Editing a nanobody against a HicB-like antitoxin

The target is a bacterial HicB-like antitoxin domain-containing protein.

Target sequence: MKIRAIIHSAEEGGYWAEVPALPGCVTEGDSIDETIDNLKDAVEGWLEVANQSRQPDAESEVVEIAV

Starting nanobody, numbered sequentially along the chain: EVQLVESGGGVVQPGGSLRLSCAASGFTSRFDFMHWVRQAPGKGPEWVSSINSFGNYILYADSVKGRFTISRDNSKNTLYLQMNSLRPEDTALYYCARTKHIVYPLLPGGLGFDYSSQGTLVTVSS

Predicted structure:
């Protein structure tokens, strides 16, 4: 599964990146490769919190799927 | 040793202003995200604002947008929160925190801070 990220270069050196589909999922690094690695951690953290934040209805089933 | 030390809390009347500071020391990475978090009596932590290393990506909670301004001075390793038009509901223990990433919506009430300060009390009452 792939997700779109936007990488920005900073004038003072370094990079920062965001994921448009995941508001507030942002990280930074010294190189593009480091920034992408950090962003993968941030995406996993974002999704983990999102998965835990909603309580199901009494009439609903919760299932987990691997993607 | 890594430390975050905040200051500037106090008692103000409604409509008043305060400026909080958070001095950082002992960090070796030049990349960080800094945050202000508050905790009102009897409530859980509430995320207030965040700023990236470069000062060009800034977020505010809706409850403070337009009244509070986050900033940082990297030459002094200091984070600021300018609080204007203060209301009684802004009364809380305010602390600063540092993370490797911003992970929204984790930050509202999030618990993934790498480091946090002890807090400075802000009381808004007439």
């Amino acid at each position: 599964m792939k997700i779109r990220a936007i990488i920005h270069s900073a004038e003072e050196g370094g990079y920062w990146a965001e994921v448009p589909a995941l508001p507030g999922c942002v990280t930074e690094g010294d190189s593009i490769d480091e920034t992408i690695d950090n962003l993968k951690d941030a995406v996993e953290g974002w999704l983990e919190v999102a998965n835990q934040s909603r309580q199901p209805d009494a009439e609903s089933e919760v299932v987990e799927i691997a993607v | 040793e890594v430390q975050l030390v905040e200051s500037g809390g106090g008692v103000v009347q409604p409509g008043g202003s305060l400026r909080l500071s958070c001095a950082a020391s002992g960090f070796t990475s030049r990349f960080d995200f800094m945050h202000w978090v508050r905790q009102a009596p009897g409530k859980g932590p509430e995320w207030v604002s965040s700023i990236n290393s470069f000062g060009n990506y800034i977020l505010y909670a809706d409850s403070v947008k337009g009244r509070f301004t986050i900033s940082r001075d990297n030459s002094k390793n200091t984070l600021y929160l300018q609080m204007n038009s203060l209301r009684p509901e802004d009364t809380a223990l305010y602390y600063c925190a540092r993370t490797k990433h911003i992970v929204y919506p984790l930050l509202p009430g999030g618990l993934g801070f790498d480091y946090s300060s002890q807090g400075t009390l802000v009381t808004v009452s007439s």

All structures and effects on binding described here are computed predictions, not measurements.

1. The first mutant combines R30→Y, F31→N and F54→R. In the starting nanobody, the initial parent, R30 forms a salt bridge with target D30, F31 lies against target E28, G29 and D30, and F54 against target A10, W16 and E28. Predicted affinity decreases, and the edits are dropped. No reliable bound structure emerges. Losing the salt bridge and aromatic packing may be responsible, but no single edit can be blamed.

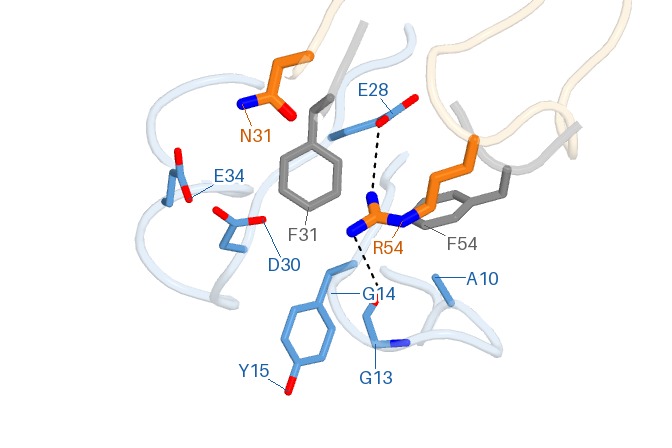
F54→R and F31→N near target A10, Y15, E28 and D30, with old side chains in gray, new ones in orange and target residues in blue. In every panel, a dashed line is a polar contact in that particular model; a bond that most other predictions lack is treated as absent in the text.

2. V103→I, Y104→K and G109→L come together. V103 touches target W46, Y104 rests on target P23 and G24, and both hydrogen-bond to G24 backbone to backbone. G109 has no steady contact. This mutant is predicted to bind better and becomes the parent. I103 gives up its backbone bond but lies against A42, G45 and W46 of the target helix, while K104 keeps its bond. L109 grazes target V49, which binder P105 now also contacts. Fuller hydrophobic coverage of the helix is a plausible reason.

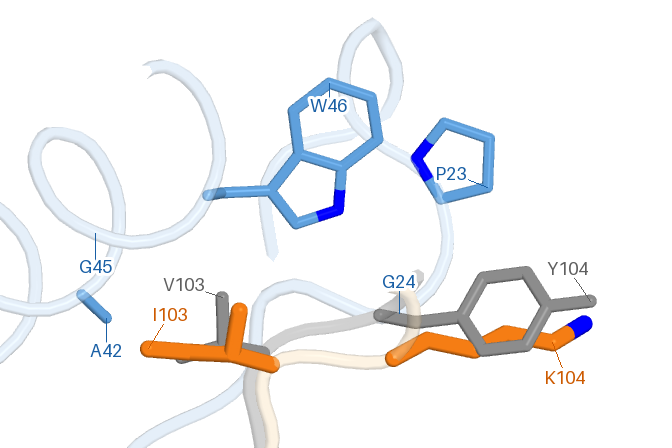
Y104→K and V103→I beside target P23, G24, A42, G45 and W46.

3. The edits are R30→E, S53→T and H101→Y. In the parent, R30 hydrogen-bonds to the backbone of target G13, S53 to target E28, and H101 to target T27 and D41. Predicted binding is much weaker, so the parent stays. The mutant's placement is uncertain. Glutamate may be repelled by target D30, and tyrosine may not reproduce histidine's bonds, but these effects cannot be separated.

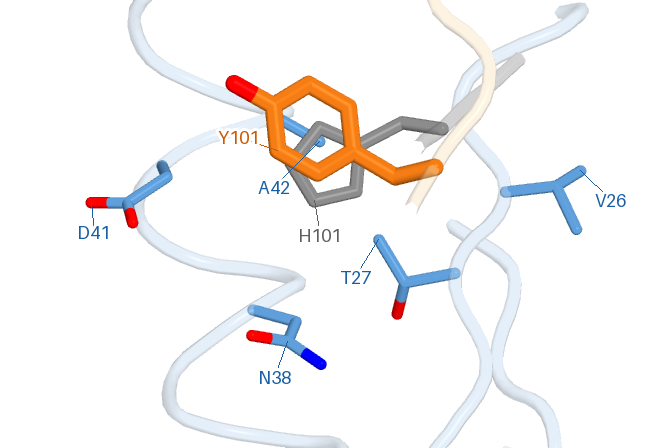
H101→Y among target T27, N38, D41 and A42.

4. I103→V restores the starting residue where isoleucine contacts target A42, G45 and W46. The result is a predicted loss, and I103 is retained. There is no dependable structure to inspect, but valine is shorter by one carbon and may reach the helix less well. This reversal suggests that V103→I contributes to the predicted gain in mutant 2.

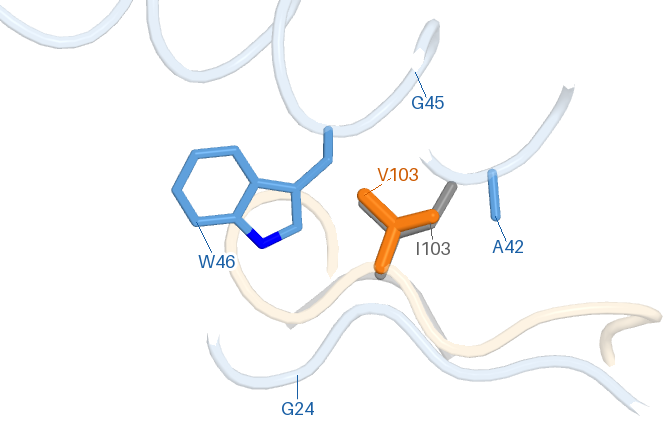
I103→V next to target G24, A42, G45 and W46.

5. H101→S replaces a ring that hydrogen-bonds to target T27 and D41 and also sits against N38 and A42. The mutant is predicted to bind worse and is set aside. Its contacts cannot be assigned with confidence. Serine can form hydrogen bonds, but is probably too short to bridge the target's strand and helix.

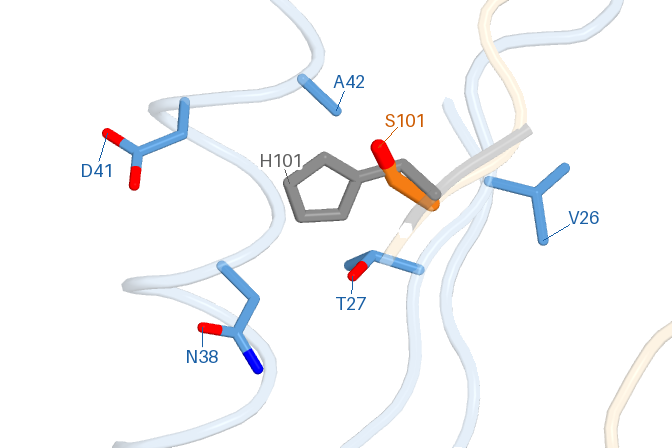
H101→S with target T27, N38, D41 and A42.

6. I103→P puts proline in place of the side chain facing target A42, G45 and W46. Predicted affinity decreases, leaving the parent unchanged. The model settles on no clear binding position. Proline is nonpolar too, but it restricts the backbone and lacks an amide hydrogen, so it may distort the loop.

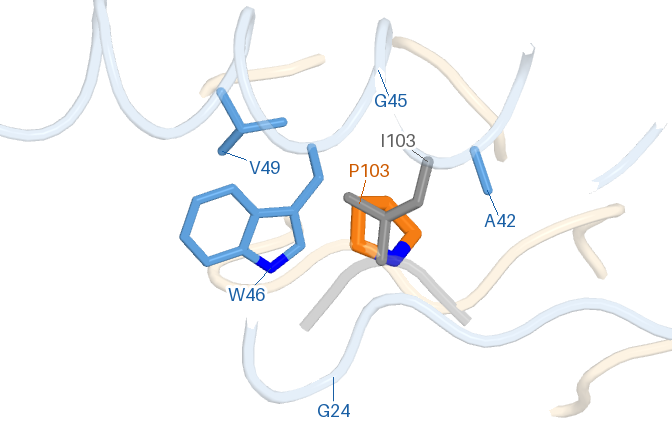
I103→P near target A42, G45, W46 and V49.

7. K104→G removes the side chain of a residue that touches target G24 and shares a backbone hydrogen bond with it. Predicted binding is about the same, and the parent keeps K104. Glycine only brushes G24, binder I102 gains contact there, and I103 loses target A42. The lysine side chain seems to contribute little, or the new contact may compensate.

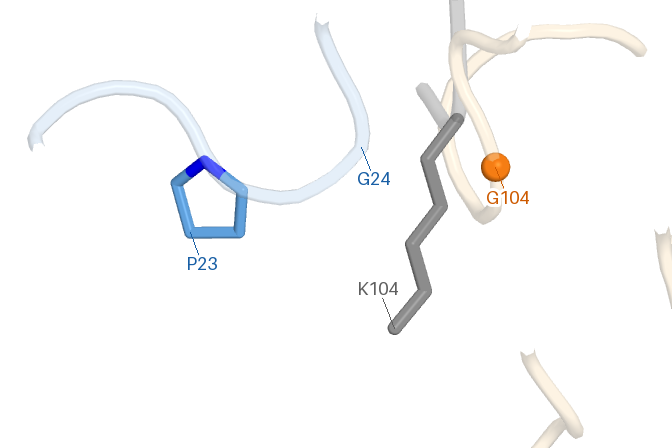
K104→G beside target P23 and G24.

8. N56→E introduces a negative charge where asparagine leans on target W16. Predicted affinity is essentially unchanged, and the edit is not carried forward. Glutamate keeps that contact and adds a hydrogen bond to W16, while binder F54 loses target E12 and I103 loses target A42. These changes may cancel out.

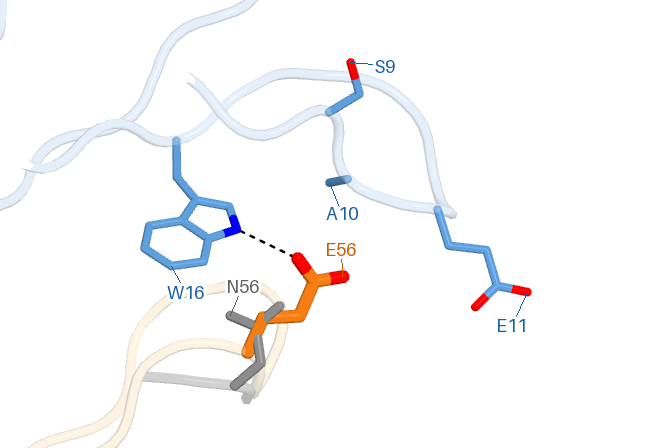
N56→E near target S9, A10, E11 and W16.

9. H101→G removes the side chain that contacts target T27, N38, D41 and A42. Predicted binding is weaker, so histidine stays. The complex is too uncertain to interpret, but glycine cannot supply the ring's packing or hydrogen bonds and may also loosen the loop.

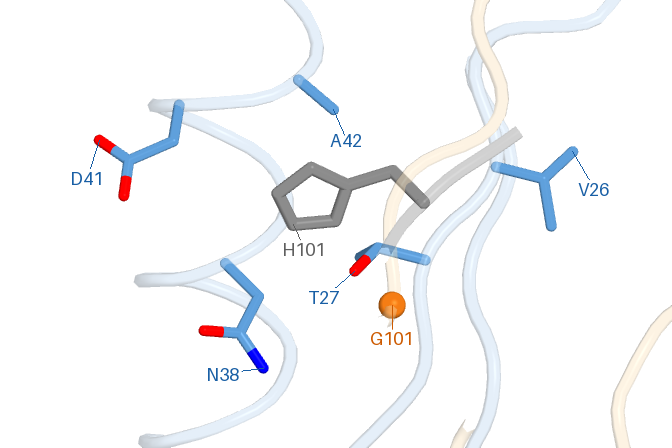
H101→G facing target T27, N38, D41 and A42.

10. P105→F places an aromatic ring where proline rests on target W46 and V49. This brings a predicted loss and is discarded. No trustworthy arrangement of the partners is found. Phenylalanine may be too bulky here, or the loop may depend on proline's rigidity.

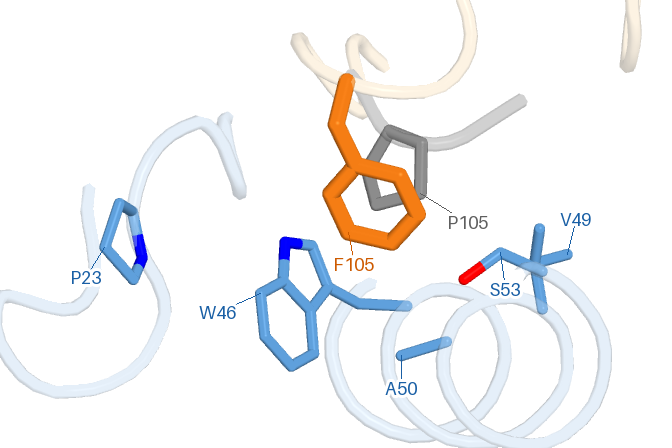
P105→F near target P23, W46, V49 and A50.

11. This mutant carries F31→M, F33→Y and I103→L. In the parent, F31 covers target E28 to D30, F33 covers target V26 to E28, and I103 meets target A42, G45 and W46. It is predicted to bind worse, and the parent stands. With the bound geometry unresolved, the cause is unclear, though even conservative edits can disturb a close fit.

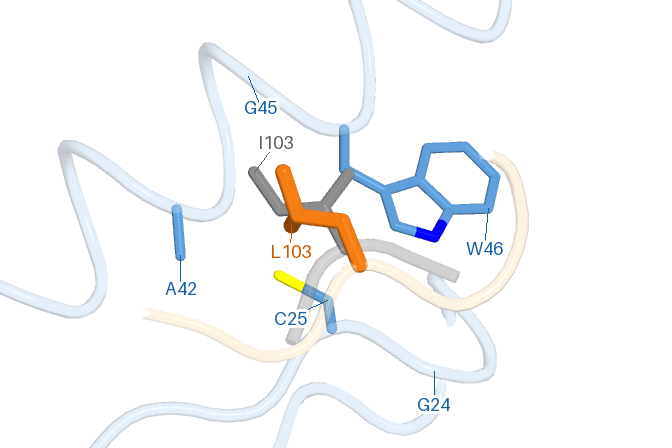
I103→L beside target G24, A42, G45 and W46.

12. D32→N neutralizes a binder residue that only grazes target E28. Predicted affinity increases greatly, making this mutant the new parent. Asparagine grazes E28 just as aspartate does, so the contacts do not explain the result. A likely reason is relief of repulsion from acidic target residues such as E28 and D30, since charges interact without touching.

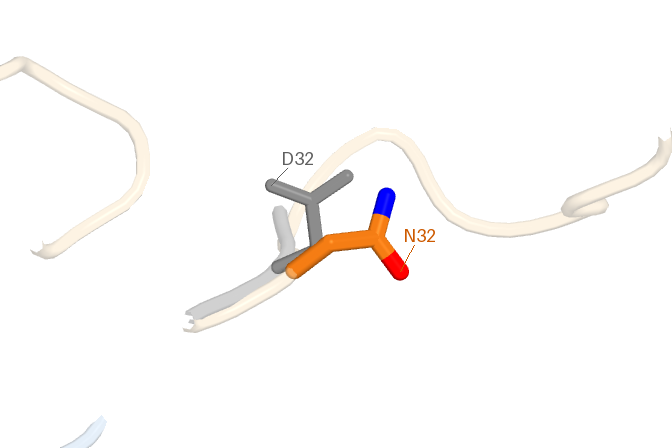
D32→N on the binder, with no target residue close enough to be drawn.

13. F31→K, F33→S and K100→Q are applied together. The two phenylalanines cover target V26 to D30, while K100 lightly touches target T27. Predicted binding is weaker, and none of the edits is kept. K31 forms salt bridges with target D30 and E34, and Q100 hydrogen-bonds to target N38. However, S33 has no stable contact, and binder N52 loses its bond to target E28. The new polar contacts apparently fail to make up for what is lost.

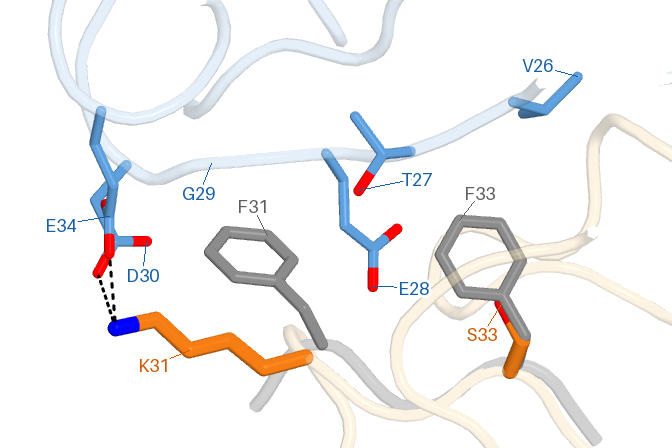
F31→K and F33→S along target V26 to D30 and E34.

14. F31→S alone removes the ring lying over target E28, G29 and D30. The predicted loss is large, and F31 remains. Serine contacts only E28, and binder R30 loses its bond to target G13, although I102 gains contact with target V26. A broad side chain probably suits this spot because G29 leaves the target backbone accessible.

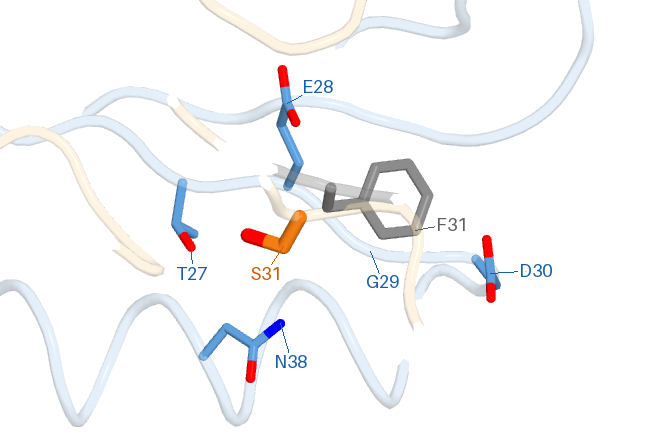
F31→S over target E28, G29 and D30.

15. H101→W enlarges the ring that hydrogen-bonds to target T27 and D41. The mutant is predicted to bind far worse and is dropped. Tryptophan still lies against target T27, N38, D41 and A42, but the hydrogen bonds are gone. Together with the serine and glycine mutants, this suggests that the site favors histidine's combination of size and polar geometry.

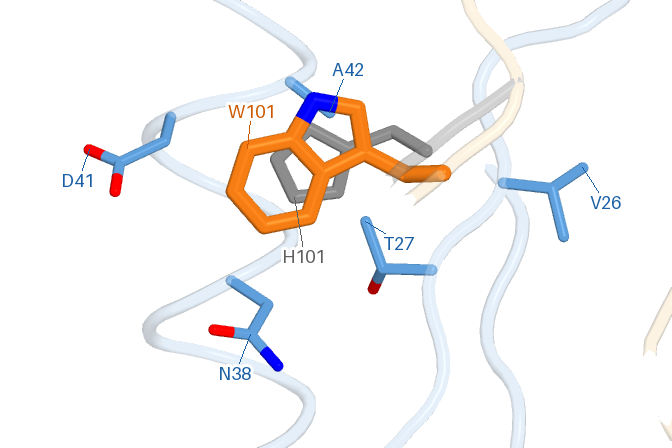
H101→W among target T27, N38, D41 and A42.

16. I102→L moves a side-chain branch on a residue whose backbone hydrogen-bonds to that of target V26. Predicted binding is stronger, and the mutant becomes the parent. Leucine preserves the bond and also settles against V26. Branching farther from the backbone probably fits this nonpolar neighbor better.

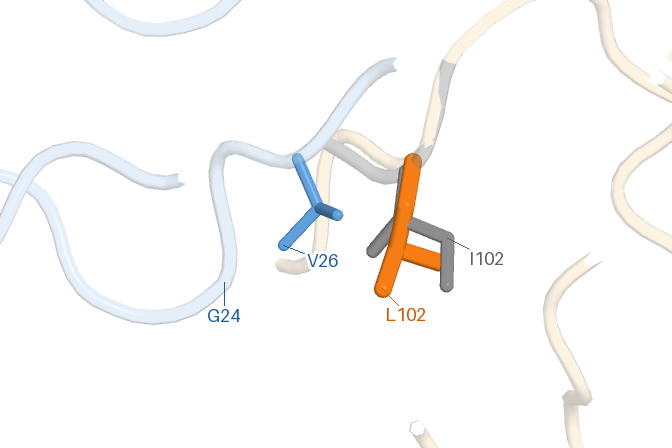
I102→L beside target G24 and V26.

17. The edits are Y57→Q, K100→Y and L109→M. Y57 rests on target W16 and V26, whereas K100 only skims target T27 and N38, and L109 target V49. Predicted affinity decreases sharply, so the parent is kept. The mutant cannot be placed reliably. Losing the Y57 ring is a plausible cause, but the other edits may contribute.

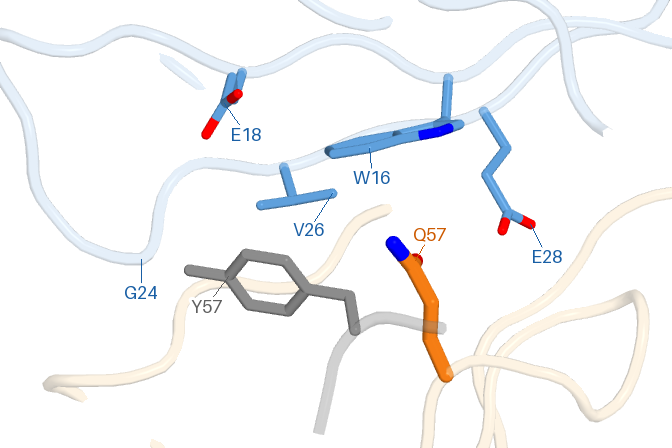
Y57→Q near target W16, E18, V26 and E28.

The best design overall is mutant 16, which carries D32→N, I102→L, V103→I, Y104→K and G109→L. It is predicted to bind far better than the starting nanobody, with moderate confidence in the modelled interface.

Final sequence: EVQLVESGGGVVQPGGSLRLSCAASGFTSRFNFMHWVRQAPGKGPEWVSSINSFGNYILYADSVKGRFTISRDNSKNTLYLQMNSLRPEDTALYYCARTKHLIKPLLPLGLGFDYSSQGTLVTVSS

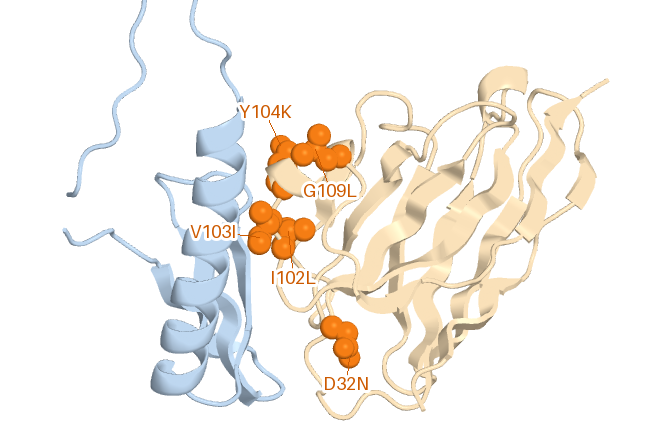
The final complex, with the target in pale blue, the binder in pale orange and side chains that differ from the start as orange spheres.

The predictions favor a binder that covers the target's strands with aromatic rings at positions 31, 33, 54 and 57, although only F31 is tested alone. Around them, binder N52 and S53 hydrogen-bond to target E28, and R30 pairs with target D30. Near this acidic patch, neutral asparagine is strongly preferred to aspartate at binder position 32.

In the binder's long loop, the predictions favor histidine at 101 to link target T27 and D41, leucine at 102 against target V26, and isoleucine at 103 and proline at 105 against the helix around target W46. Binder L106 extends that coverage at target V49. Positions 102 and 104 provide backbone hydrogen bonds, though 104 tolerates glycine, as 56 does glutamate. The edits to avoid are shrinking F31, replacing H101 with a much smaller or larger residue, putting valine or proline at 103 or phenylalanine at 105, and trading aromatic packing for extra polar contacts.